A minibinder against phosphopantetheine adenylyltransferase

A phenylalanine on a target loop sat at the heart of this site, surrounded by side chains from the binder's N-terminus, sheet and helix. The target was phosphopantetheine adenylyltransferase from Chloroflexota, an enzyme of coenzyme A biosynthesis, and the binder was 65 residues long.

Target sequence: MVRAVFPGTFDPIHYGHIDIAKRAARLFDEVVVAVYDKPLKKLLFSPETRIALAKKTLNGLDNIRITGYSGLTVDFCHEIDAQVIVRGLRVFSDFEYEFRIALANHSLAPNIEVVALITNKKRIRKYYLERFIHGYTASRRSPGRTF

Starting binder: MKVEFYIIDDNILYGKNEEGDDVFVIALEDKTAIIIWYDSDTGKFEQAEIAKSAFDLIKELAEKQ

Modelled complex:
């Protein structure tokens, strides 16, 4: 049995994350989508909401489970008897960063492998974004208007 | 939930994060949704495509507050 951890902030989980989780679930016996509880960056959603969104989004995949964690990812892997950390690579410019992270994790826990999955670019909804930004800008210049 | 969302209409949610940045969640016609937020560090709107089920959950949470 091979258990993989897919760690991240997931604020919120999006189709890039869903793609990686589903592909990892085809490669490993179980995938744990591990929502980091207290990252040091700005957040849109609480840990509880980020977990709930991931559960709702990934519902119906019987070898994926979602949980929160804190501390080092390799320590979490040891706690749950996981052997693999899954990462996504969106663009080649992420490679050096991900390579250094993988080296650090391997040095800390040599029995845990880091696997990088190359993500496909998703289409950009530029039309909706541009029209929405225009409407938002017009609303701010007309103080009697609200959303 | 850190952002308290308000329902603008059936398909548009709006709120502000704790930093006062604008956040929108918009349901699209193809059973997807988009989240849009202003990132004050970059001075740009950022976006991500999310599942419609995620939009539905965020809307439910907004209705309960």
């Amino acid at each position: 049995m091979v258990r993989a951890v897919f760690p991240g902030t997931f604020d919120p989980i999006h189709y890039g994350h869903i793609d990686i989780a589903k592909r990892a679930a085809r490669l490993f016996d179980e995938v744990v989508v591990a929502v980091y509880d207290k990252p040091l960056k700005k957040l849109l959603f609480s840990p509880e909401t980020r977990i709930a969104l991931a559960k709702k989004t990934l519902n119906g995949l019987d070898n994926i489970r979602i949980t929160g964690y804190s501390g080092l990812t390799v320590d979490f892997c040891h706690e749950i008897d996981a052997q693999v950390i899954v990462r996504g690579l969106r663009v080649f410019s992420d490679f050096e960063y991900e390579f250094r992270i993988a080296l650090a994790n391997h040095s800390l826990a040599p029995n845990i492998e880091v696997v990088a999955l190359i993500t496909n670019k998703k289409r950009i909804r530029k039309y909706y974004l541009e029209r929405f930004i225009h409407g938002y800008t017009a609303s701010r210049r007309s103080p009697g208007r609200t959303f | 939930m850190k952002v308290e969302f308000y329902i603008i209409d059936d398909n548009i949610l709006y709120g502000k994060n704790e930093e006062g940045d604008d956040v929108f969640v918009i349901a699209l016609e193809d059973k997807t949704a988009i989240i849009i937020w202003y990132d004050s560090d970059t001075g740009k709107f950022e976006q991500a495509e999310i599942a419609k089920s995620a939009f539905d959950l965020i809307k439910e949470l907004a209705e309960k507050q």

All structures and binding effects here were computed, so they are informed guesses and not measurements. A script chose the replacements, applying each set to the best design so far, the current lead.

After V3L and K52F, the first step, predicted affinity was lower than at the start. Val3, in the binder's N-terminal loop, had lain against target Leu44 and shared a backbone hydrogen bond with it. Leucine lost the bond and only grazed Leu44, while binder Lys2 came away from target Leu43 and Phe45. Helix position 52 made no lasting contact either way, so the disturbed loop seemed the likelier cause.

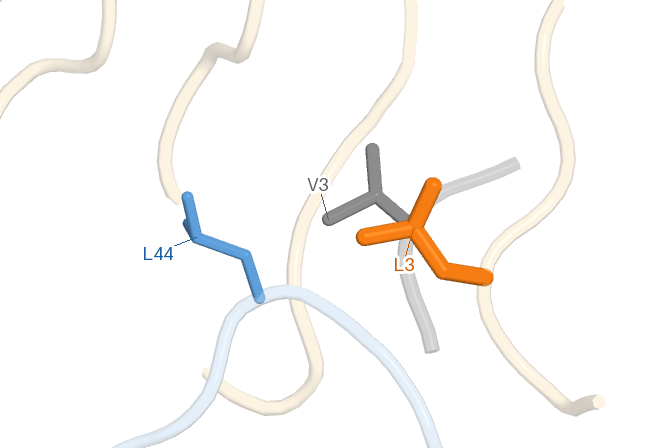
V3L beside target Leu44, with the old side chain gray, the new one orange and target residues blue. Each close-up shows one of several predicted models, with close polar atoms joined by dashes; the text counts only contacts that most of the models share.

E49F did essentially nothing to modelled binding. On the binder's fifth strand, Glu49 had formed a salt bridge with target Arg125 and a backbone hydrogen bond with target Tyr15. Phenylalanine kept the backbone bond and lay against target Arg125 and Tyr128, perhaps making up in buried surface what it lost in charge pairing. The starting design stayed in place.

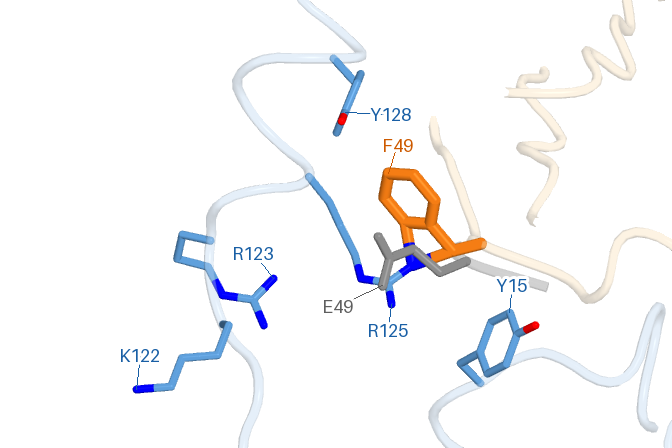
E49F with target Tyr15, Arg125 and Tyr128.

With S53E and I58A, affinity was estimated to be far below that of the current lead. In the binder's helix, Ser53 had touched target Lys56, and Ile58 had rested on target Phe45 and Leu53. The variant could not be placed reliably on the target. Alanine would leave that hydrophobic patch poorly covered, though the glutamate may also have contributed.

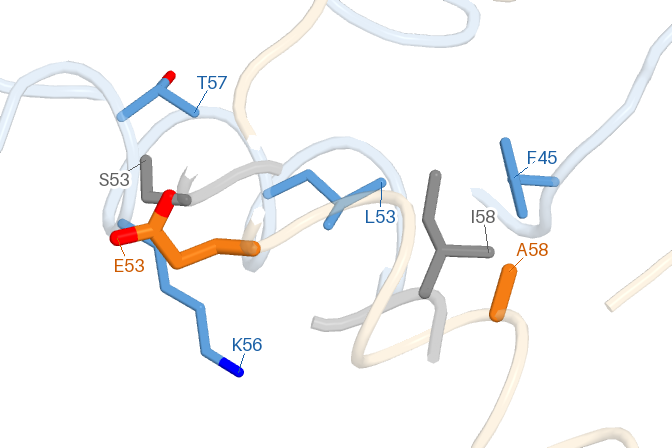
S53E and I58A with target Phe45, Leu53 and Lys56.

After D41Q, predicted affinity was about the same. Asp41, in a binder loop, had paired with target Lys42. Glutamine made no lasting contact, and the hydrogen bond from binder Ser40 to that lysine went too. These polar links apparently added little, as often happens where water competes for them.

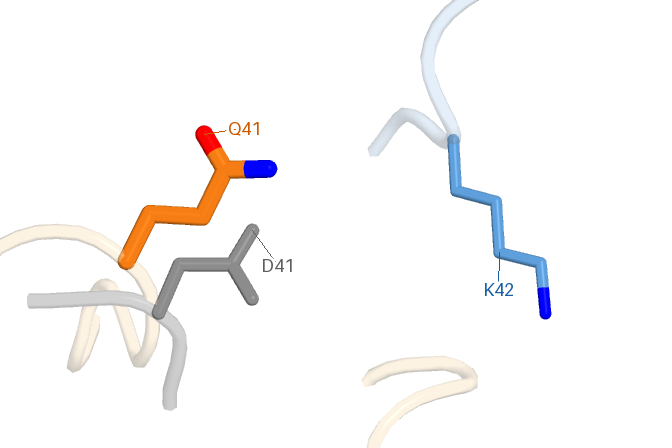
D41Q near target Lys42.

Together, D22L and Q47I reduced modelled binding. Asp22, on the binder's third strand, had made a hydrogen bond to target Tyr136 and a salt bridge to target Arg140; leucine could only lean on the tyrosine. On the fifth strand, isoleucine touched target Leu129 just as glutamine had. Suspicion therefore fell on the lost aspartate, although this step could not separate the two.

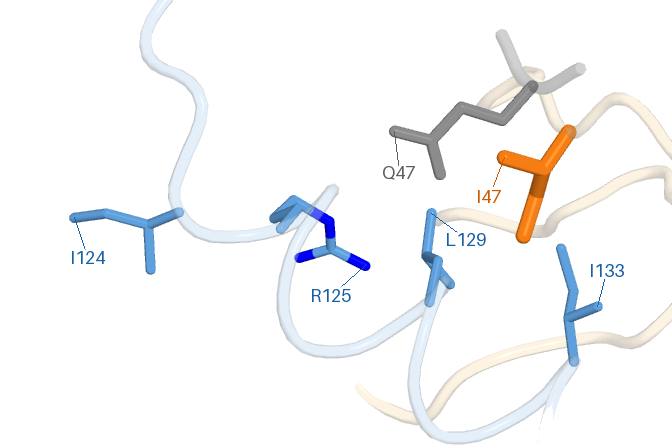
Q47I with target Ile124, Arg125, Leu129 and Ile133.

The affinity of the D22M variant was estimated to be lower than that of the current lead. Like leucine, methionine kept contact with target Tyr136 but gave up the hydrogen bond and the bridge to target Arg140. With no second replacement involved, this suggested that a carboxylate suited that polar corner better than a nonpolar chain.

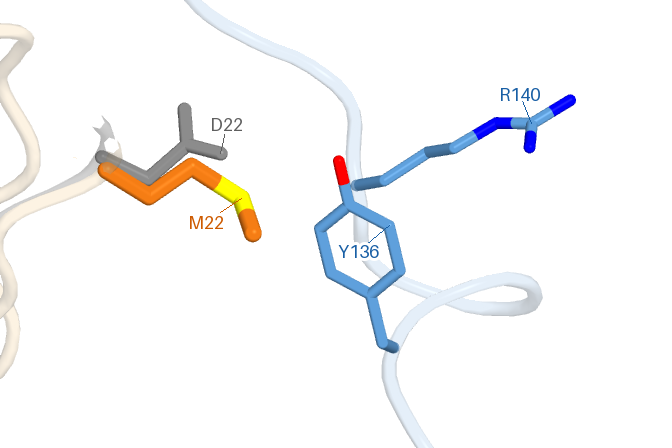
D22M beside target Tyr136 and Arg140.

After F24L and T32E, predicted affinity was roughly unchanged. Phe24, on the binder's third strand, had lain against target Phe132 and Tyr136, whereas leucine met target Leu44 in a shifted pose. On the fourth strand, glutamate hardly reached target Tyr15, which threonine had touched. Binder Val3 also lost its backbone bond to Leu44. The new arrangement offered no evident advantage and was not kept.

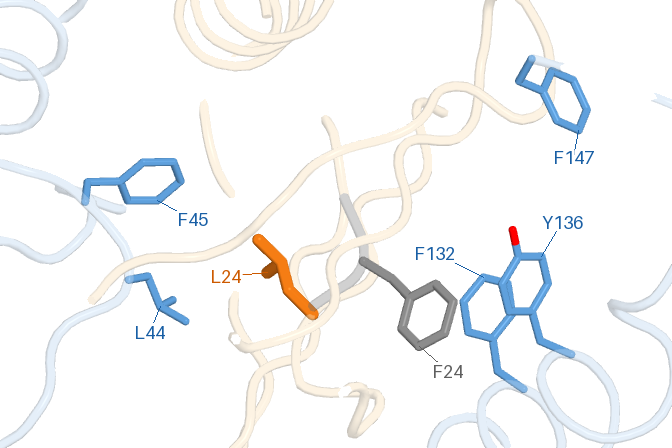
F24L with target Leu44, Phe132 and Tyr136.

S40Q with I58Q sharply reduced modelled binding, leaving no dependable pose. Binder Ser40 had been hydrogen-bonded to target Lys42, but that bond had vanished harmlessly with D41Q. The stronger suspect was the polar amide replacing binder Ile58 against target Phe45 and Leu53. Both variants lacking this isoleucine had fared very badly, though neither changed it alone.

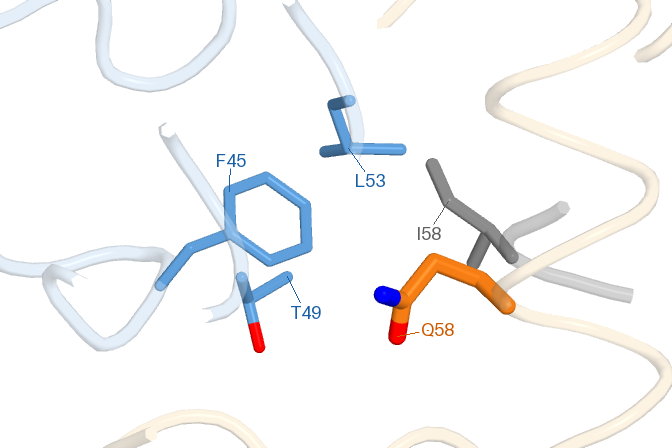
I58Q with target Phe45, Thr49 and Leu53.

The D41N variant's affinity was estimated to be close to that of the current lead. Asparagine kept the shape of the binder's aspartate without its charge, and target Lys42 again lost its links to binder positions 40 and 41. With both amides tolerated, this salt bridge looked dispensable.

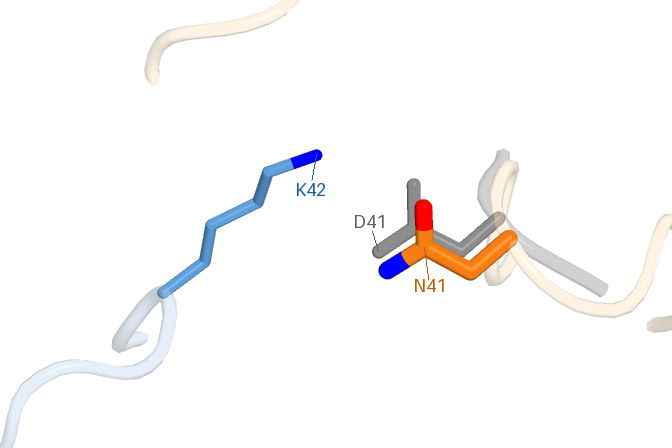
D41N near target Lys42.

After I8M, predicted affinity was higher, and this variant became the current lead. Ile8, on the binder's first strand, had touched Phe147 at the target's C-terminus, while methionine made no lasting contact with the target. The contacts did not explain the gain.

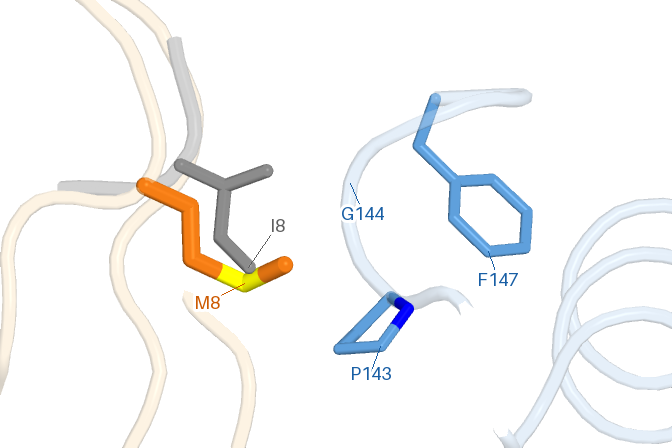
I8M near target Pro143, Gly144 and Phe147.

A51M, made on the new lead, had almost no effect on modelled binding. Ala51, on the binder's fifth strand, had touched target Thr57, and methionine reached target Tyr15 and Ile18 as well. The flexible chain seemed to find room, but its extra contacts brought no clear benefit and alanine stayed.

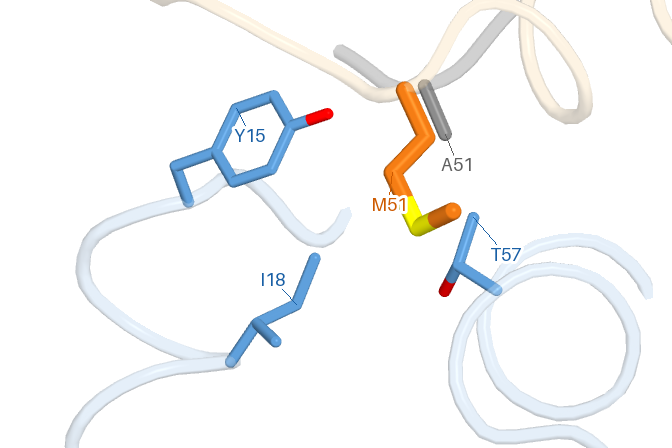
A51M with target Tyr15, Ile18 and Thr57.

With D21N and A48F, affinity was estimated to be higher than that of the current lead, and both were carried forward. Asp21, on the binder's third strand, had only brushed target Lys42, and asparagine had no lasting partner. On the fifth strand, phenylalanine met target His14 as alanine had. An aromatic ring could cover more of the histidine, a plausible source of the gain, but neither replacement was tried alone.

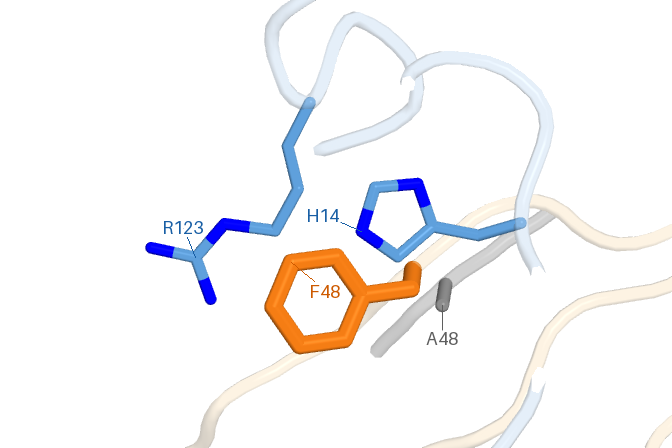
A48F with target His14 and Arg123.

After F45W, predicted affinity was much the same. The binder's own Phe45, on its fifth strand, had rested on target Ile133, and tryptophan did likewise. The larger ring apparently fitted without finding a new partner, and the lead kept phenylalanine.

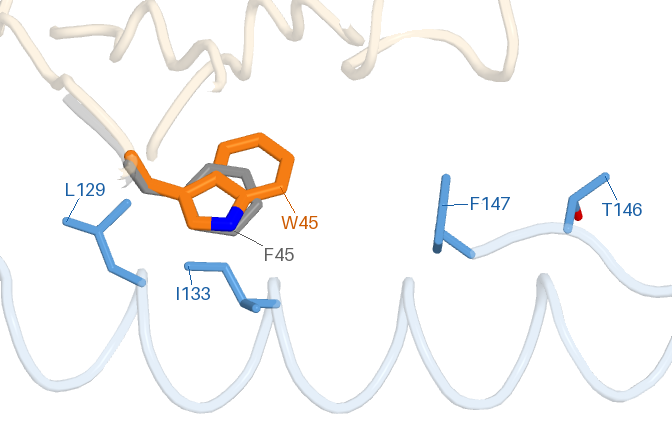
F45W in the binder, with target Leu129, Ile133 and Phe147.

A54Q reduced modelled binding. Ala54, in the binder's helix, had sat just within reach of target Leu53 and Thr57. Glutamine pressed on both and made a hydrogen bond to the backbone of target Ile13, but binder Ala51 lost touch with Thr57. The longer chain may have crowded the helix against the target, at a cost the new bond did not repay.

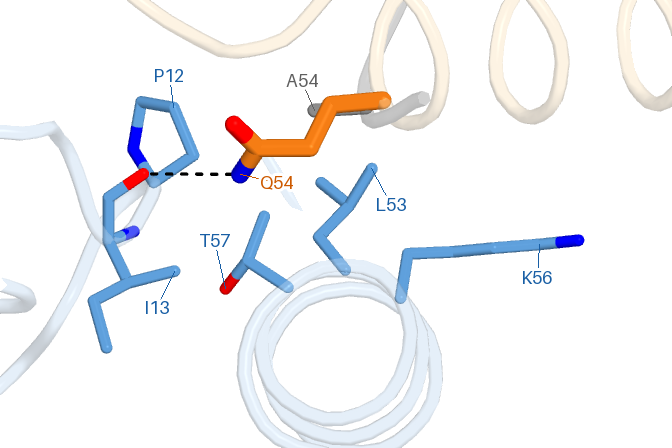
A54Q with target Ile13, Leu53 and Thr57.

The E19T and D22L variant was estimated to bind more weakly than the current lead. Threonine removed the salt bridge from Glu19, in a binder loop, to target Lys42. Leucine touched target Tyr136, but binder Asp22 had no lasting contact in this lead, so a broken bridge to target Arg140 could not be blamed. The pose moved, and binder Val3 and Val23 let go of target Leu44. That loosening may have mattered, whichever replacement caused it.

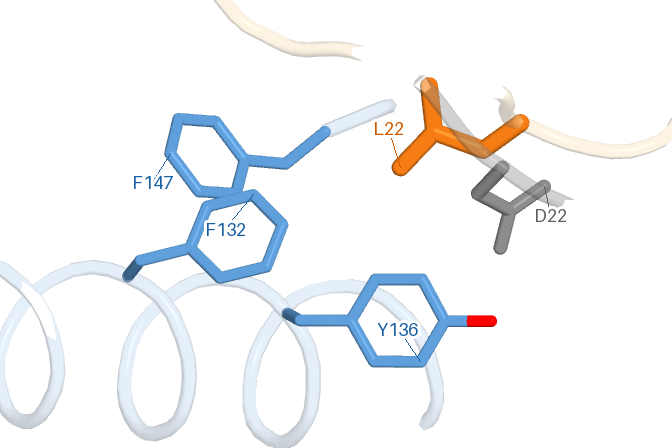
D22L with target Phe132, Tyr136 and Phe147.

After F24M, predicted affinity was higher, and the variant took over as the current lead. Binder Phe24 had spanned target Phe132 and Tyr136, whereas methionine touched only Phe132. Binder Asn21 now lay against Tyr136 and hydrogen-bonded to it, and binder Asp22 reached Phe132, though binder Ile26 left it. Perhaps the pliable chain let the third strand settle while holding Phe132, which leucine had not done in its earlier paired trial.

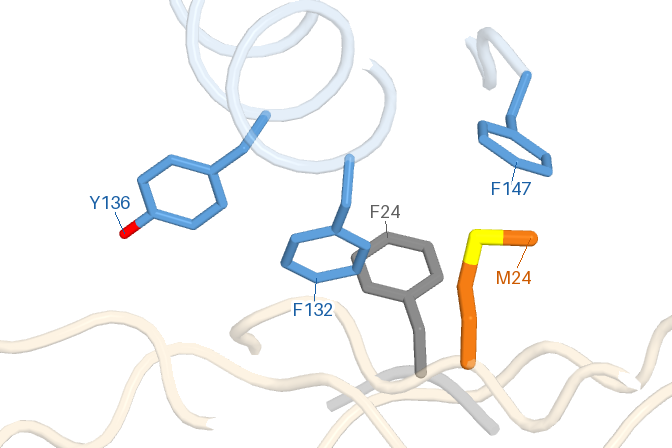
F24M with target Phe132, Tyr136 and Phe147.

A51I greatly reduced modelled binding. Isoleucine kept the binder alanine's contact with target Thr57 and added target Tyr15, but elsewhere binder Asn21 lost target Tyr136 and binder Ile26 lost target Tyr128. Methionine had been tolerated here in an earlier lead, so size alone was an unlikely cause. Branching close to the backbone may have nudged the sheet out of position.

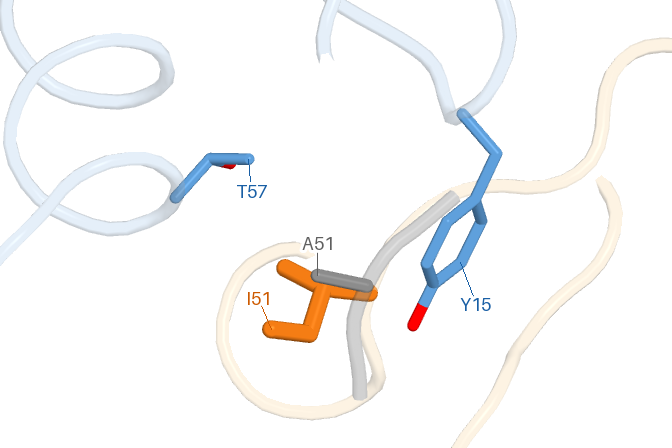
A51I between target Tyr15 and Thr57.

With V3T and N17D, affinity was estimated to be close to that of the current lead, and neither was adopted. Threonine, shaped like the binder's valine, kept the backbone bond to target Leu44 and traded nonpolar contact for a further hydrogen bond to its main chain. On the binder's second strand, position 17 only skimmed Leu44 before and after. Set beside V3L, this hinted that a compact side chain preserved the backbone pairing.

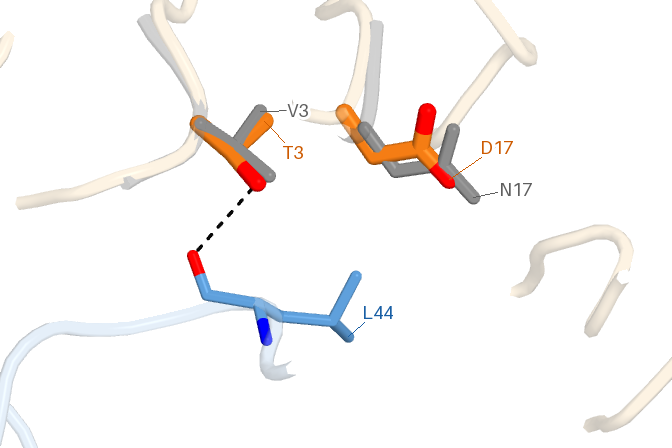
V3T and N17D near target Leu44.

The best design overall was the one reached with F24M, which also carried I8M, D21N and A48F. It was predicted to bind far better than the start, with a confidently modelled interface.

Final binder: MKVEFYIMDDNILYGKNEEGNDVMVIALEDKTAIIIWYDSDTGKFEQFEIAKSAFDLIKELAEKQ

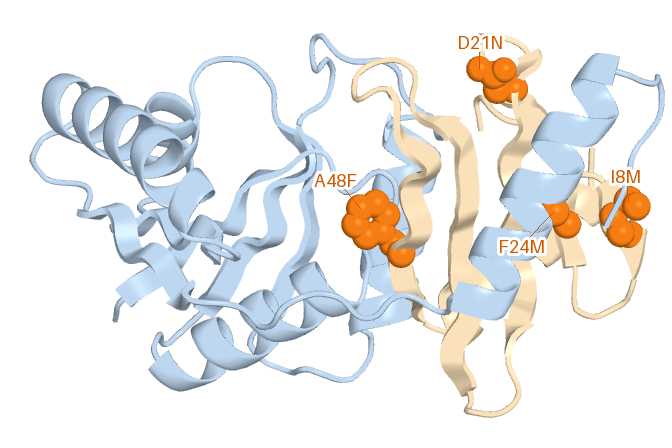
The final complex, with the target pale blue, the binder pale orange and side chains that differ from the start as orange spheres.

The predictions favored a hydrophobic cover for target Leu44, Phe45 and Leu53, supplied by binder Val3, Phe5, Val23, Ile35, Trp37 and, apparently above all, Ile58. Backbone hydrogen bonds from binder position 3 to target Leu44 and from position 49 to target Tyr15 ran alongside it. Against target Phe132 and Tyr136, they favored a flexible methionine at binder position 24, with Asn21 as a polar partner and Asp22 retained. An aromatic ring at binder position 48 probably suited target His14, and either ring tried at 45 served for target Ile133. Methionine was preferred at binder position 8 for no visible reason, while the charges at 41 and 49 were negotiable.

They argued against nonpolar replacements of binder Asp22, isoleucine at 51, glutamine in place of the small Ala54 and, less certainly, leucine at 3 or a small or polar residue at 58. On this target, added contacts alone did not raise predicted affinity; the favored side chains seemed to be those that let their neighbors sit well.